# A minibinder against a bacterial carboxymuconolactone decarboxylase-like protein

The target was a bacterial carboxymuconolactone decarboxylase-like domain-containing protein.

Target sequence: MSIERIDFAKVAPAAMQPFYSVEKYLGQCPLEPNLVELVKLRASQINGCGYCLDMHTKAARQNGENEQRLDVLNGWREVNLYSSRERAALAWTESLTLLSNNNVPDEVYEPLEKNFSETEIVDLTVLIAQINSWNRLAIALRKPLPVDAT

Starting minibinder: SDDRFFNYFLIRIMEEEMDFMEEVADKHGELKDLFKQLKEAFENGDYSEAYDDFNEFLDIAEEILEEEEDDDDDQ

Predicted complex (target, then binder):
Amino acid sequence: MSIERIDFAKVAPAAMQPFYSVEKYLGQCPLEPNLVELVKLRASQINGCGYCLDMHTKAARQNGENEQRLDVLNGWREVNLYSSRERAALAWTESLTLLSNNNVPDEVYEPLEKNFSETEIVDLTVLIAQINSWNRLAIALRKPLPVDAT
Amino acid sequence: SDDRFFNYFLIRIMEEEMDFMEEVADKHGELKDLFKQLKEAFENGDYSEAYDDFNEFLDIAEEILEEEEDDDDDQ
């Protein structure tokens, strides 16, 4: 059983405000909301962040996301449920989340160029950095996951 | 002011911070009206307004907490 180490939002509210501002920007940027949630979920799966998985699964459902697409997301390469744009973003997410394991090769970048504008590529990269930062805060400081009411 | 597609993550963050903000507002009366305004906007689904109030609240609360720390360092 994991016990919270630090409630970072209560201890350091000033440090959290820039993170909230980036979230507001990402909620208004050109990237479609369903894509944003798939990216957040994929990074959270790789990093093993239960709090972020719960948060962004609920956010995706709020946006009307398909349950099967959520259920099989970690197998996205092996199924035909994601568009070329989504597949490019998911590959980018994995490469940047596992950054120490690769040099972000052209084979990952080329499909991104075909599916996204330069501004969208920067936004997508910021999104991935942001969710990875949230994953680190939640995992390292053991953010509790409240149990849903029945 | 209805933001039906307002960022769910920010909605949940504001909801999770509500008890903390209430505690601070109870101890620091200058934040009471702002907290009431924030809480009412949130409960009405005016999330963009609630978010602006939330950030203002945090800015003021951080100043207050810094002043309390300085008072404790008296030589």

All structures and outcomes described here were computed from predictions of the binding interface, and none was measured.

## The near end of the binder's first helix

The starting design served as the current lead. The first mutant carried tyrosine in place of Phe9, aspartate in place of Arg12 and valine in place of Leu58, and was expected to be a much weaker binder. In the lead, Phe9 sat among the target's Glu23, Met55, His56 and Trp134, Arg12 lay against target Met55, and Leu58, on the third helix, rested on target Gln17 and Tyr20. The mutant could not be docked reliably. An added hydroxyl and two shortened side chains could each have disturbed the packing, so no single substitution could be blamed.

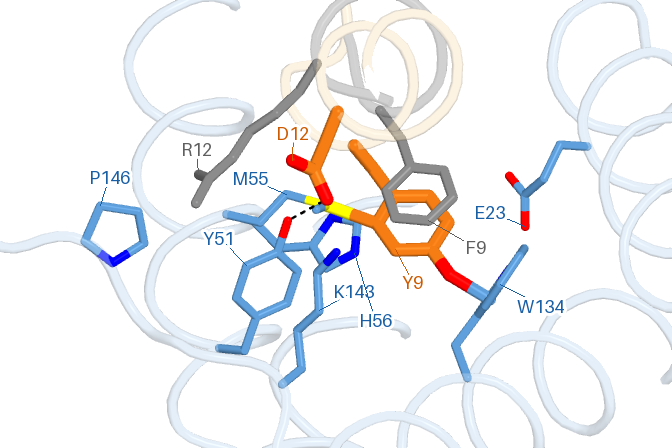
Tyrosine in place of Phe9 and aspartate in place of Arg12 near target Glu23, Met55, His56 and Trp134, with old side chains gray, new ones orange and target residues blue. Throughout, dashed lines are the polar contacts of just the one model drawn; the description keeps to bonds found in a majority of the models.

Valine in place of Leu10 was also expected to give a much weaker binder. The leucine had nestled against the target's Tyr20, Glu23 and Lys24, and without it the placement became uncertain. Valine is a carbon shorter and branches next to the backbone, so it probably could not reach the same surface.

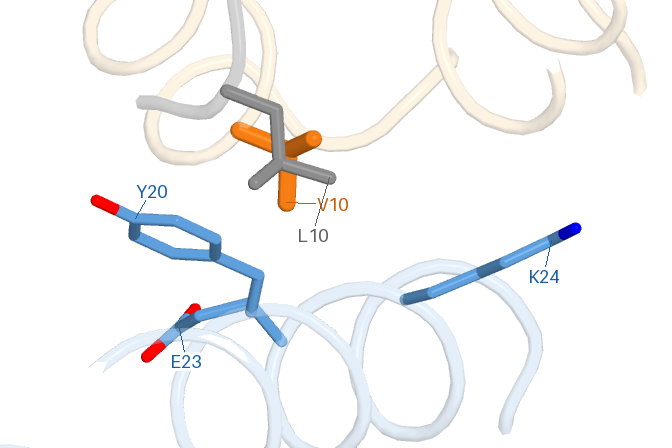
Valine in place of Leu10, with target Tyr20, Glu23 and Lys24.

With valine in place of Tyr8, the design was expected to be a weaker binder. The tyrosine had covered both Ala59 and Gln62 of the target, whereas valine touched only Ala59. The smaller side chain apparently left part of that patch bare.

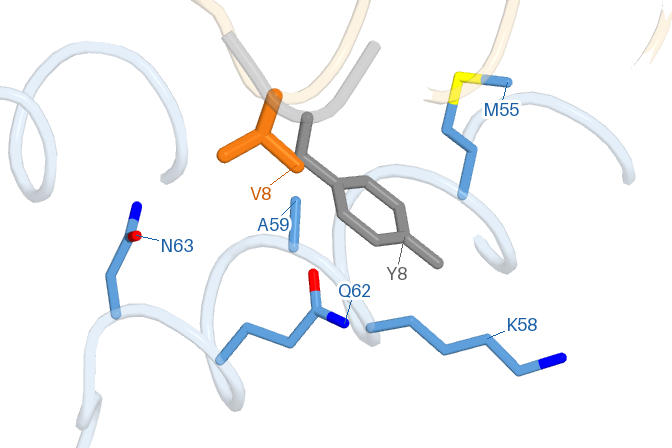
Valine in place of Tyr8, near target Met55, Ala59 and Gln62.

A mutant combining leucine in place of Arg12, tyrosine in place of Asp59 and tryptophan in place of Glu62 was likewise expected to be a weaker binder. Besides Arg12's contact with target Met55, these positions had supplied a hydrogen bond from Asp59 to target Gln17 and packing of Glu62 on target Ala14. No dependable arrangement emerged for the mutant, and the effect of the two large rings could not be separated from the loss of arginine.

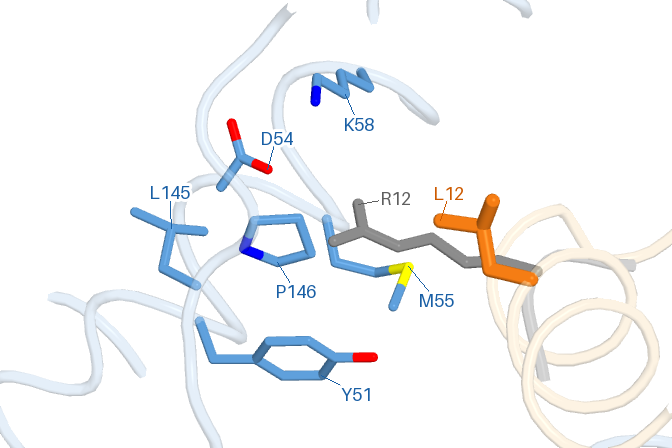
Leucine in place of Arg12, near target Asp54, Met55 and Lys58.

Phenylalanine in place of Arg12, on its own, was expected to make a much weaker binder. Although the arginine sat close to the like charge of target Lys58, removing that charge in this way left the complex poorly defined. Its long, flexible stem may have suited target Met55 better than a rigid ring or the shorter replacements did.

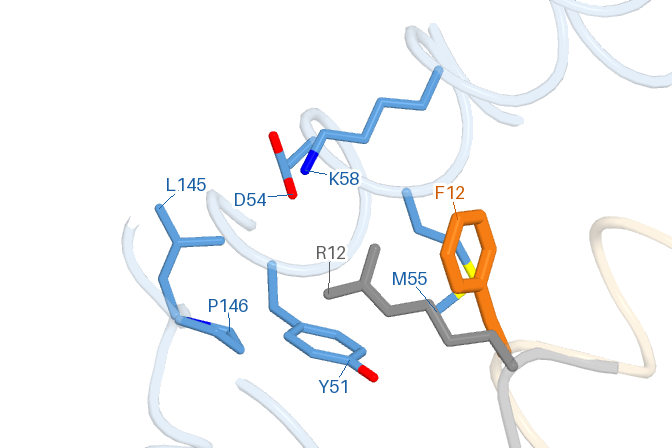
Phenylalanine in place of Arg12, near target Asp54, Met55 and Lys58.

For methionine in place of Leu10, the expectation was a weaker binder. Methionine still reached the target's Tyr20 and Glu23 but missed Lys24. On the third helix, the binder's Tyr51 also lost its packing on target Tyr20 and its hydrogen bond to the backbone of target Ser21. Leucine's forked shape therefore seemed to support neighbouring contacts as well as its own.

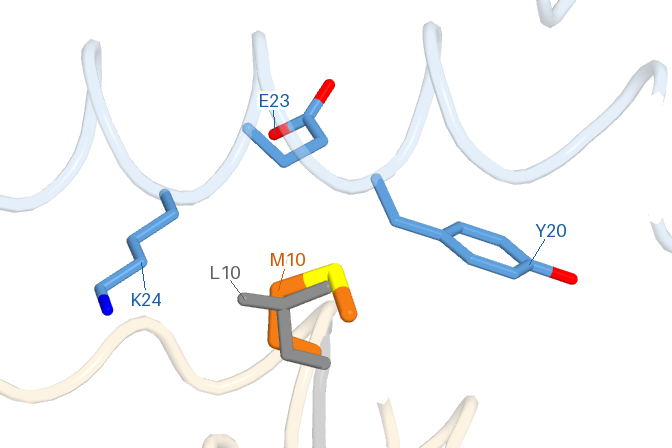
Methionine in place of Leu10, with target Tyr20, Glu23 and Lys24.

## Along the first helix and its preceding loop

Aspartate in place of Glu16 was expected to yield a weaker binder. The glutamate had packed against and hydrogen-bonded to the target's Tyr51 while forming a salt bridge with target Lys143. Aspartate kept only the hydrogen bond. With the same charge but one methylene fewer, it was probably too short to serve both partners.

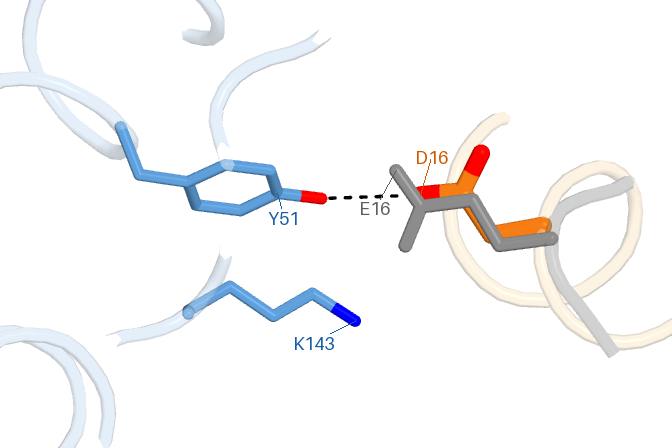
Aspartate in place of Glu16, with target Tyr51 and Lys143.

A much weaker binder was expected from arginine in place of Glu16, and the prediction no longer settled on a bound position. Putting a positive group where an acid had paired with target Lys143 plausibly turned attraction into repulsion. Together, these two mutants suggested that both charge and reach mattered here.

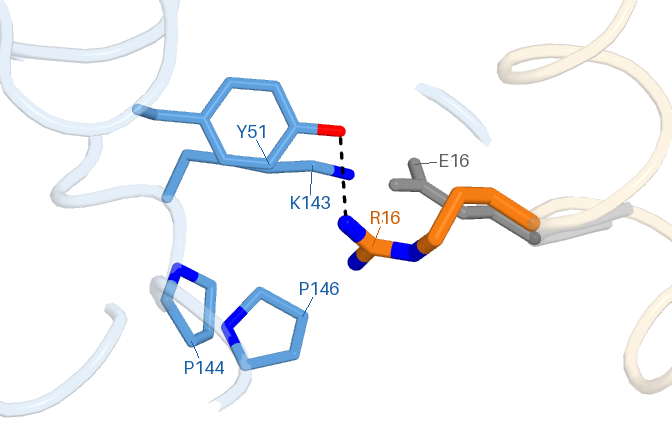
Arginine in place of Glu16, near target Tyr51 and Lys143.

The mutant with phenylalanine in place of Asn7 was expected to be a weaker binder. Asn7, in the loop before the first helix, had made a hydrogen bond to the backbone of target Glu23. A phenyl ring offers no equivalent polar group, which may be why this mutant could not be placed with confidence.

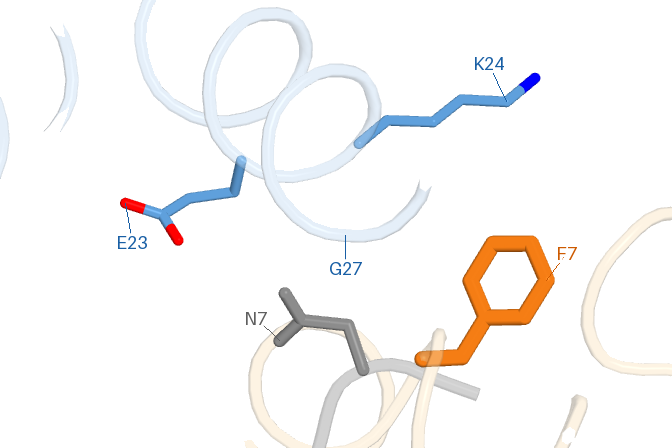
Phenylalanine in place of Asn7, near target Glu23, Lys24 and Gly27.

Glutamate in place of Leu10 was expected to produce a much weaker binder, again with no clear docking. Target Lys24 might have looked like a partner for an acid, but the leucine had also been pressed against target Tyr20 and Glu23. A carboxylate there would probably have been partly stripped of water while facing another negative charge.

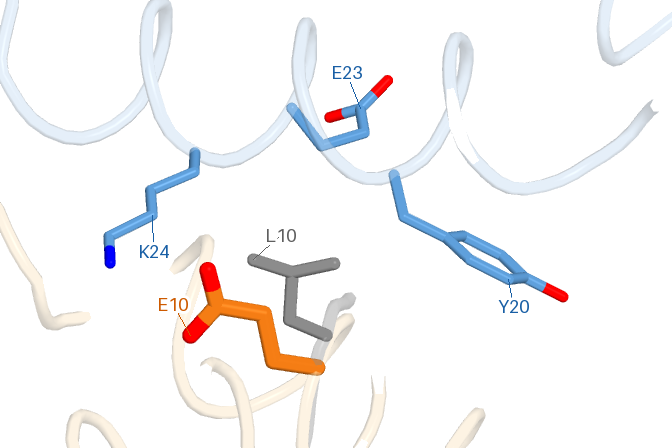
Glutamate in place of Leu10, with target Tyr20, Glu23 and Lys24.

## The surface around the target's Lys10 and Tyr20

With leucine in place of Glu17, the mutant was expected to be a stronger binder. The glutamate, on the first helix, had been close to the like charge of target Asp7. Leucine instead packed against target Ala9 and Lys10, whose long side chain offers hydrocarbon surface below its charged tip. The substitution probably both relieved repulsion and added nonpolar contact, and this mutant became the current lead.

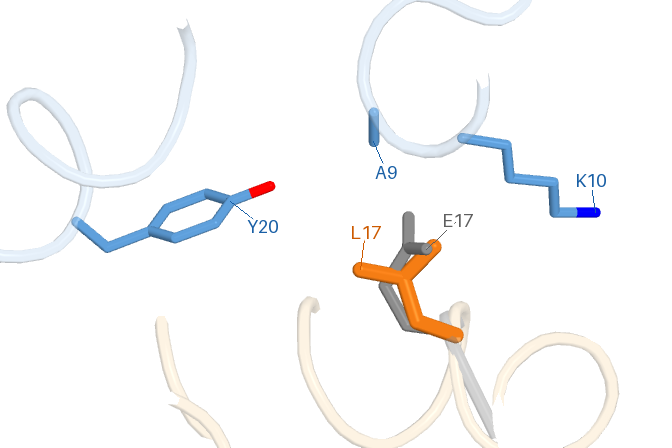
Leucine in place of Glu17, near target Ala9, Lys10 and Tyr20.

Valine in place of Leu10, leucine in place of Tyr51 and tryptophan in place of Asp59 together were expected to give a much weaker binder than the new lead. The binder's Tyr51 had lain against target Tyr20 and Lys24 and hydrogen-bonded to the backbone of target Tyr20 and Ser21, while Asp59 had engaged target Gln17. The mutant's position was unresolved. Since the valine alone had been so damaging earlier, little could be learned about the other two substitutions.

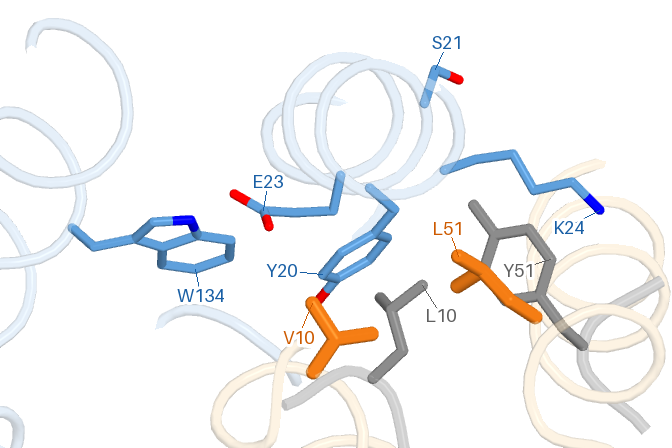
Valine in place of Leu10 and leucine in place of the binder's Tyr51, near target Tyr20, Ser21, Glu23 and Lys24.

Another mutant had phenylalanine in place of Glu16, aspartate in place of Phe20 and leucine in place of Tyr51, and it too was expected to be a much weaker binder. It gave up the acid that paired with target Lys143, the ring that rested on target Lys10, and the tyrosine hydroxyl available to the target's backbone. No trustworthy complex was predicted, and any of these losses could have contributed.

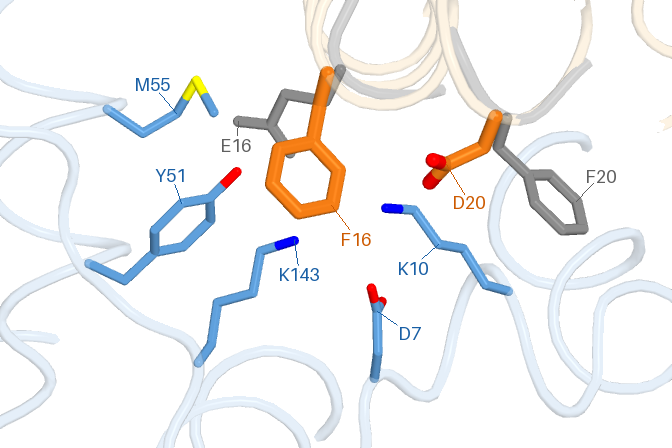
Phenylalanine in place of Glu16 and aspartate in place of Phe20, laid onto the earlier design's pose near target Asp7, Lys10, Tyr51 and Lys143.

Combining tyrosine in place of Leu10, methionine in place of Ile13 and glutamate in place of Phe20 led to the expectation of a much weaker binder. In the lead, Leu10 and Ile13 both met target Tyr20, Ile13 also touched target Trp134, and Phe20 covered target Lys10. Reshaping two of these nonpolar contacts and charging the third left the binder without a well-defined seat, although their separate costs remained unknown.

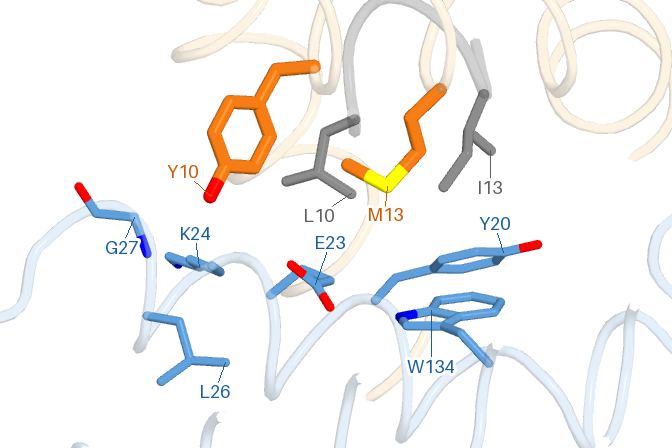
Tyrosine in place of Leu10 and methionine in place of Ile13, near target Tyr20, Glu23, Lys24 and Trp134.

Aspartate in place of Leu17 was expected to make a much weaker binder. It removed the leucine that had packed on target Ala9 and Lys10, and the docking became unreliable. Returning an acid to the neighbourhood of target Asp7 probably added to the cost, consistent with the earlier gain on replacing glutamate here.

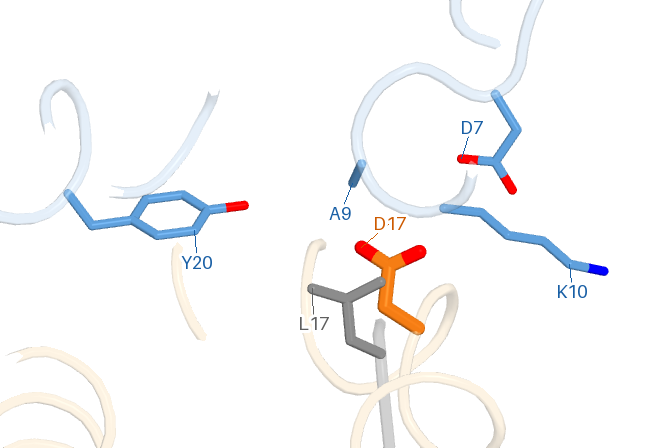
Aspartate in place of Leu17, near target Asp7, Ala9 and Lys10.

## The third helix and the N-terminal loop

A stronger binder was expected with asparagine in place of Glu62. The glutamate had simply rested on target Ala14. Asparagine kept that contact and added hydrogen bonds to the Ala14 backbone and to target Gln17, although the binder's Tyr51 lost its bond to the backbone of target Tyr20. An amide can donate as well as accept hydrogen bonds, which likely suited this site better than a carboxylate. The mutant became the current lead, now carrying Leu17 and Asn62.

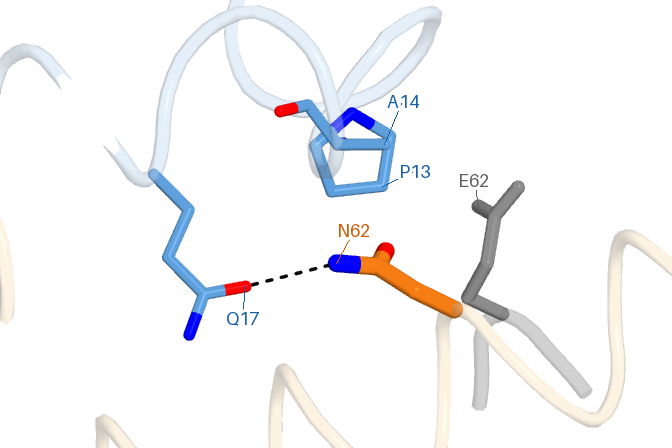
Asparagine in place of Glu62, with target Pro13, Ala14 and Gln17.

Threonine in place of Phe5 was expected to leave binding essentially unchanged. Neither side chain made a lasting contact with the target from this position in the N-terminal loop, and the current lead was kept.

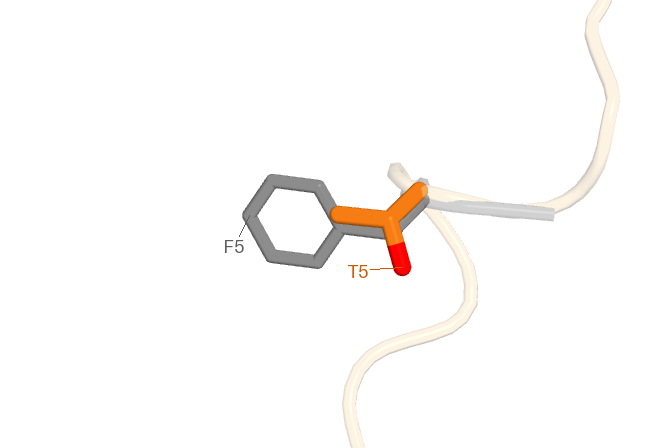
Threonine in place of Phe5, with no target residue near enough to be drawn.

The mutant with leucine in place of Ile13, lysine in place of Phe54 and isoleucine in place of Leu65 was expected to be a weaker binder. Leu13 preserved the packing on target Tyr20 and Trp134, but Lys54 traded the ring's contact with Tyr20 for a hydrogen bond to target Gln17, and Ile65 lost leucine's glancing touch on target Pro13. The binder's Asn55 also let go of Gln17, and its Leu58 came away from Tyr20.

There were gains elsewhere: the binder's Leu17 reached target Tyr20, its Tyr51 regained the bond to that residue's backbone, and its Glu23 formed a salt bridge with target Lys10. These apparently did not make up for the loosened third helix, though no substitution was tested alone.

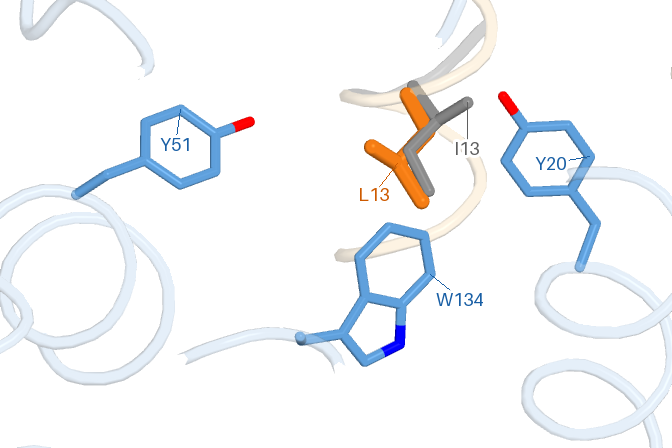
Leucine in place of Ile13, near target Tyr20, Tyr51 and Trp134.

With threonine in place of Phe5, aspartate in place of Asn55 and threonine in place of Asp59, the design was expected to be a stronger binder. Thr5 stayed clear of the target, while Asp55 and Thr59 hydrogen-bonded to target Gln17 just as their predecessors had, so the contacts did not explain the gain. Because Thr5 alone had been neutral, the benefit probably came from one or both of the third-helix substitutions. All three were carried forward.

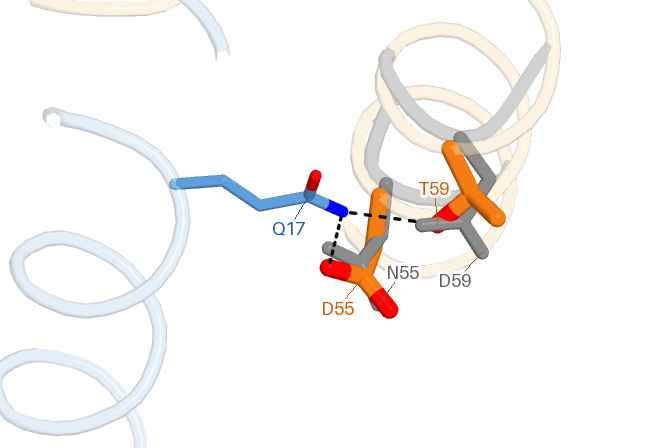
Aspartate in place of Asn55 and threonine in place of Asp59, with target Gln17.

## The interface as a whole

That mutant was the best design overall, differing from the start by Thr5, Leu17, Asp55, Thr59 and Asn62. Its interface was confidently predicted, and it was expected to be a much stronger binder than the starting design.

Final sequence: SDDRTFNYFLIRIMEELMDFMEEVADKHGELKDLFKQLKEAFENGDYSEAYDDFDEFLTIANEILEEEEDDDDDQ

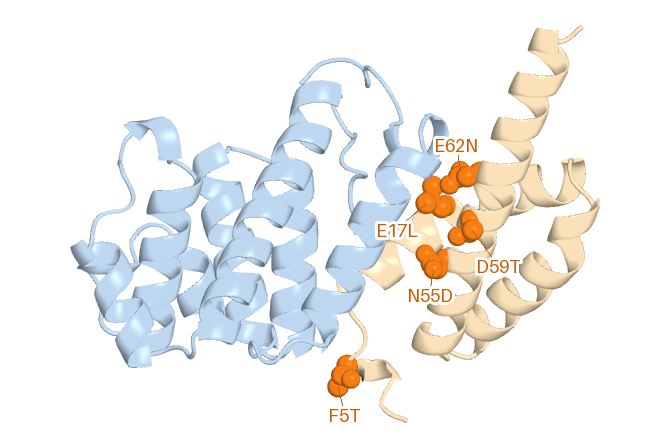
The final complex, with the target pale blue, the binder pale orange and the side chains that differ from the start as orange spheres.

The predictions favored a nonpolar core around the target's Tyr20, built from the binder's Leu10, Ile13, Tyr51, Phe54 and Leu58, with Phe9 beside it against target Met55, His56 and Trp134. Of these, only position 10 was probed alone, and it preferred leucine to shorter, unbranched or acidic side chains. Along the first helix, the predictions also favored a broad ring at position 8, arginine at 12, an acid long enough to reach target Lys143 at 16, and nonpolar side chains at 17 and 20 against target Lys10.

At the edges, they favored compact hydrogen-bonding side chains: the binder's Asn7 at the backbone of target Glu23, and its Asp55, Thr59 and Asn62 around target Gln17. They argued against acids at binder positions 10 and 17, a positive charge at 16, and phenylalanine at 7 or 12.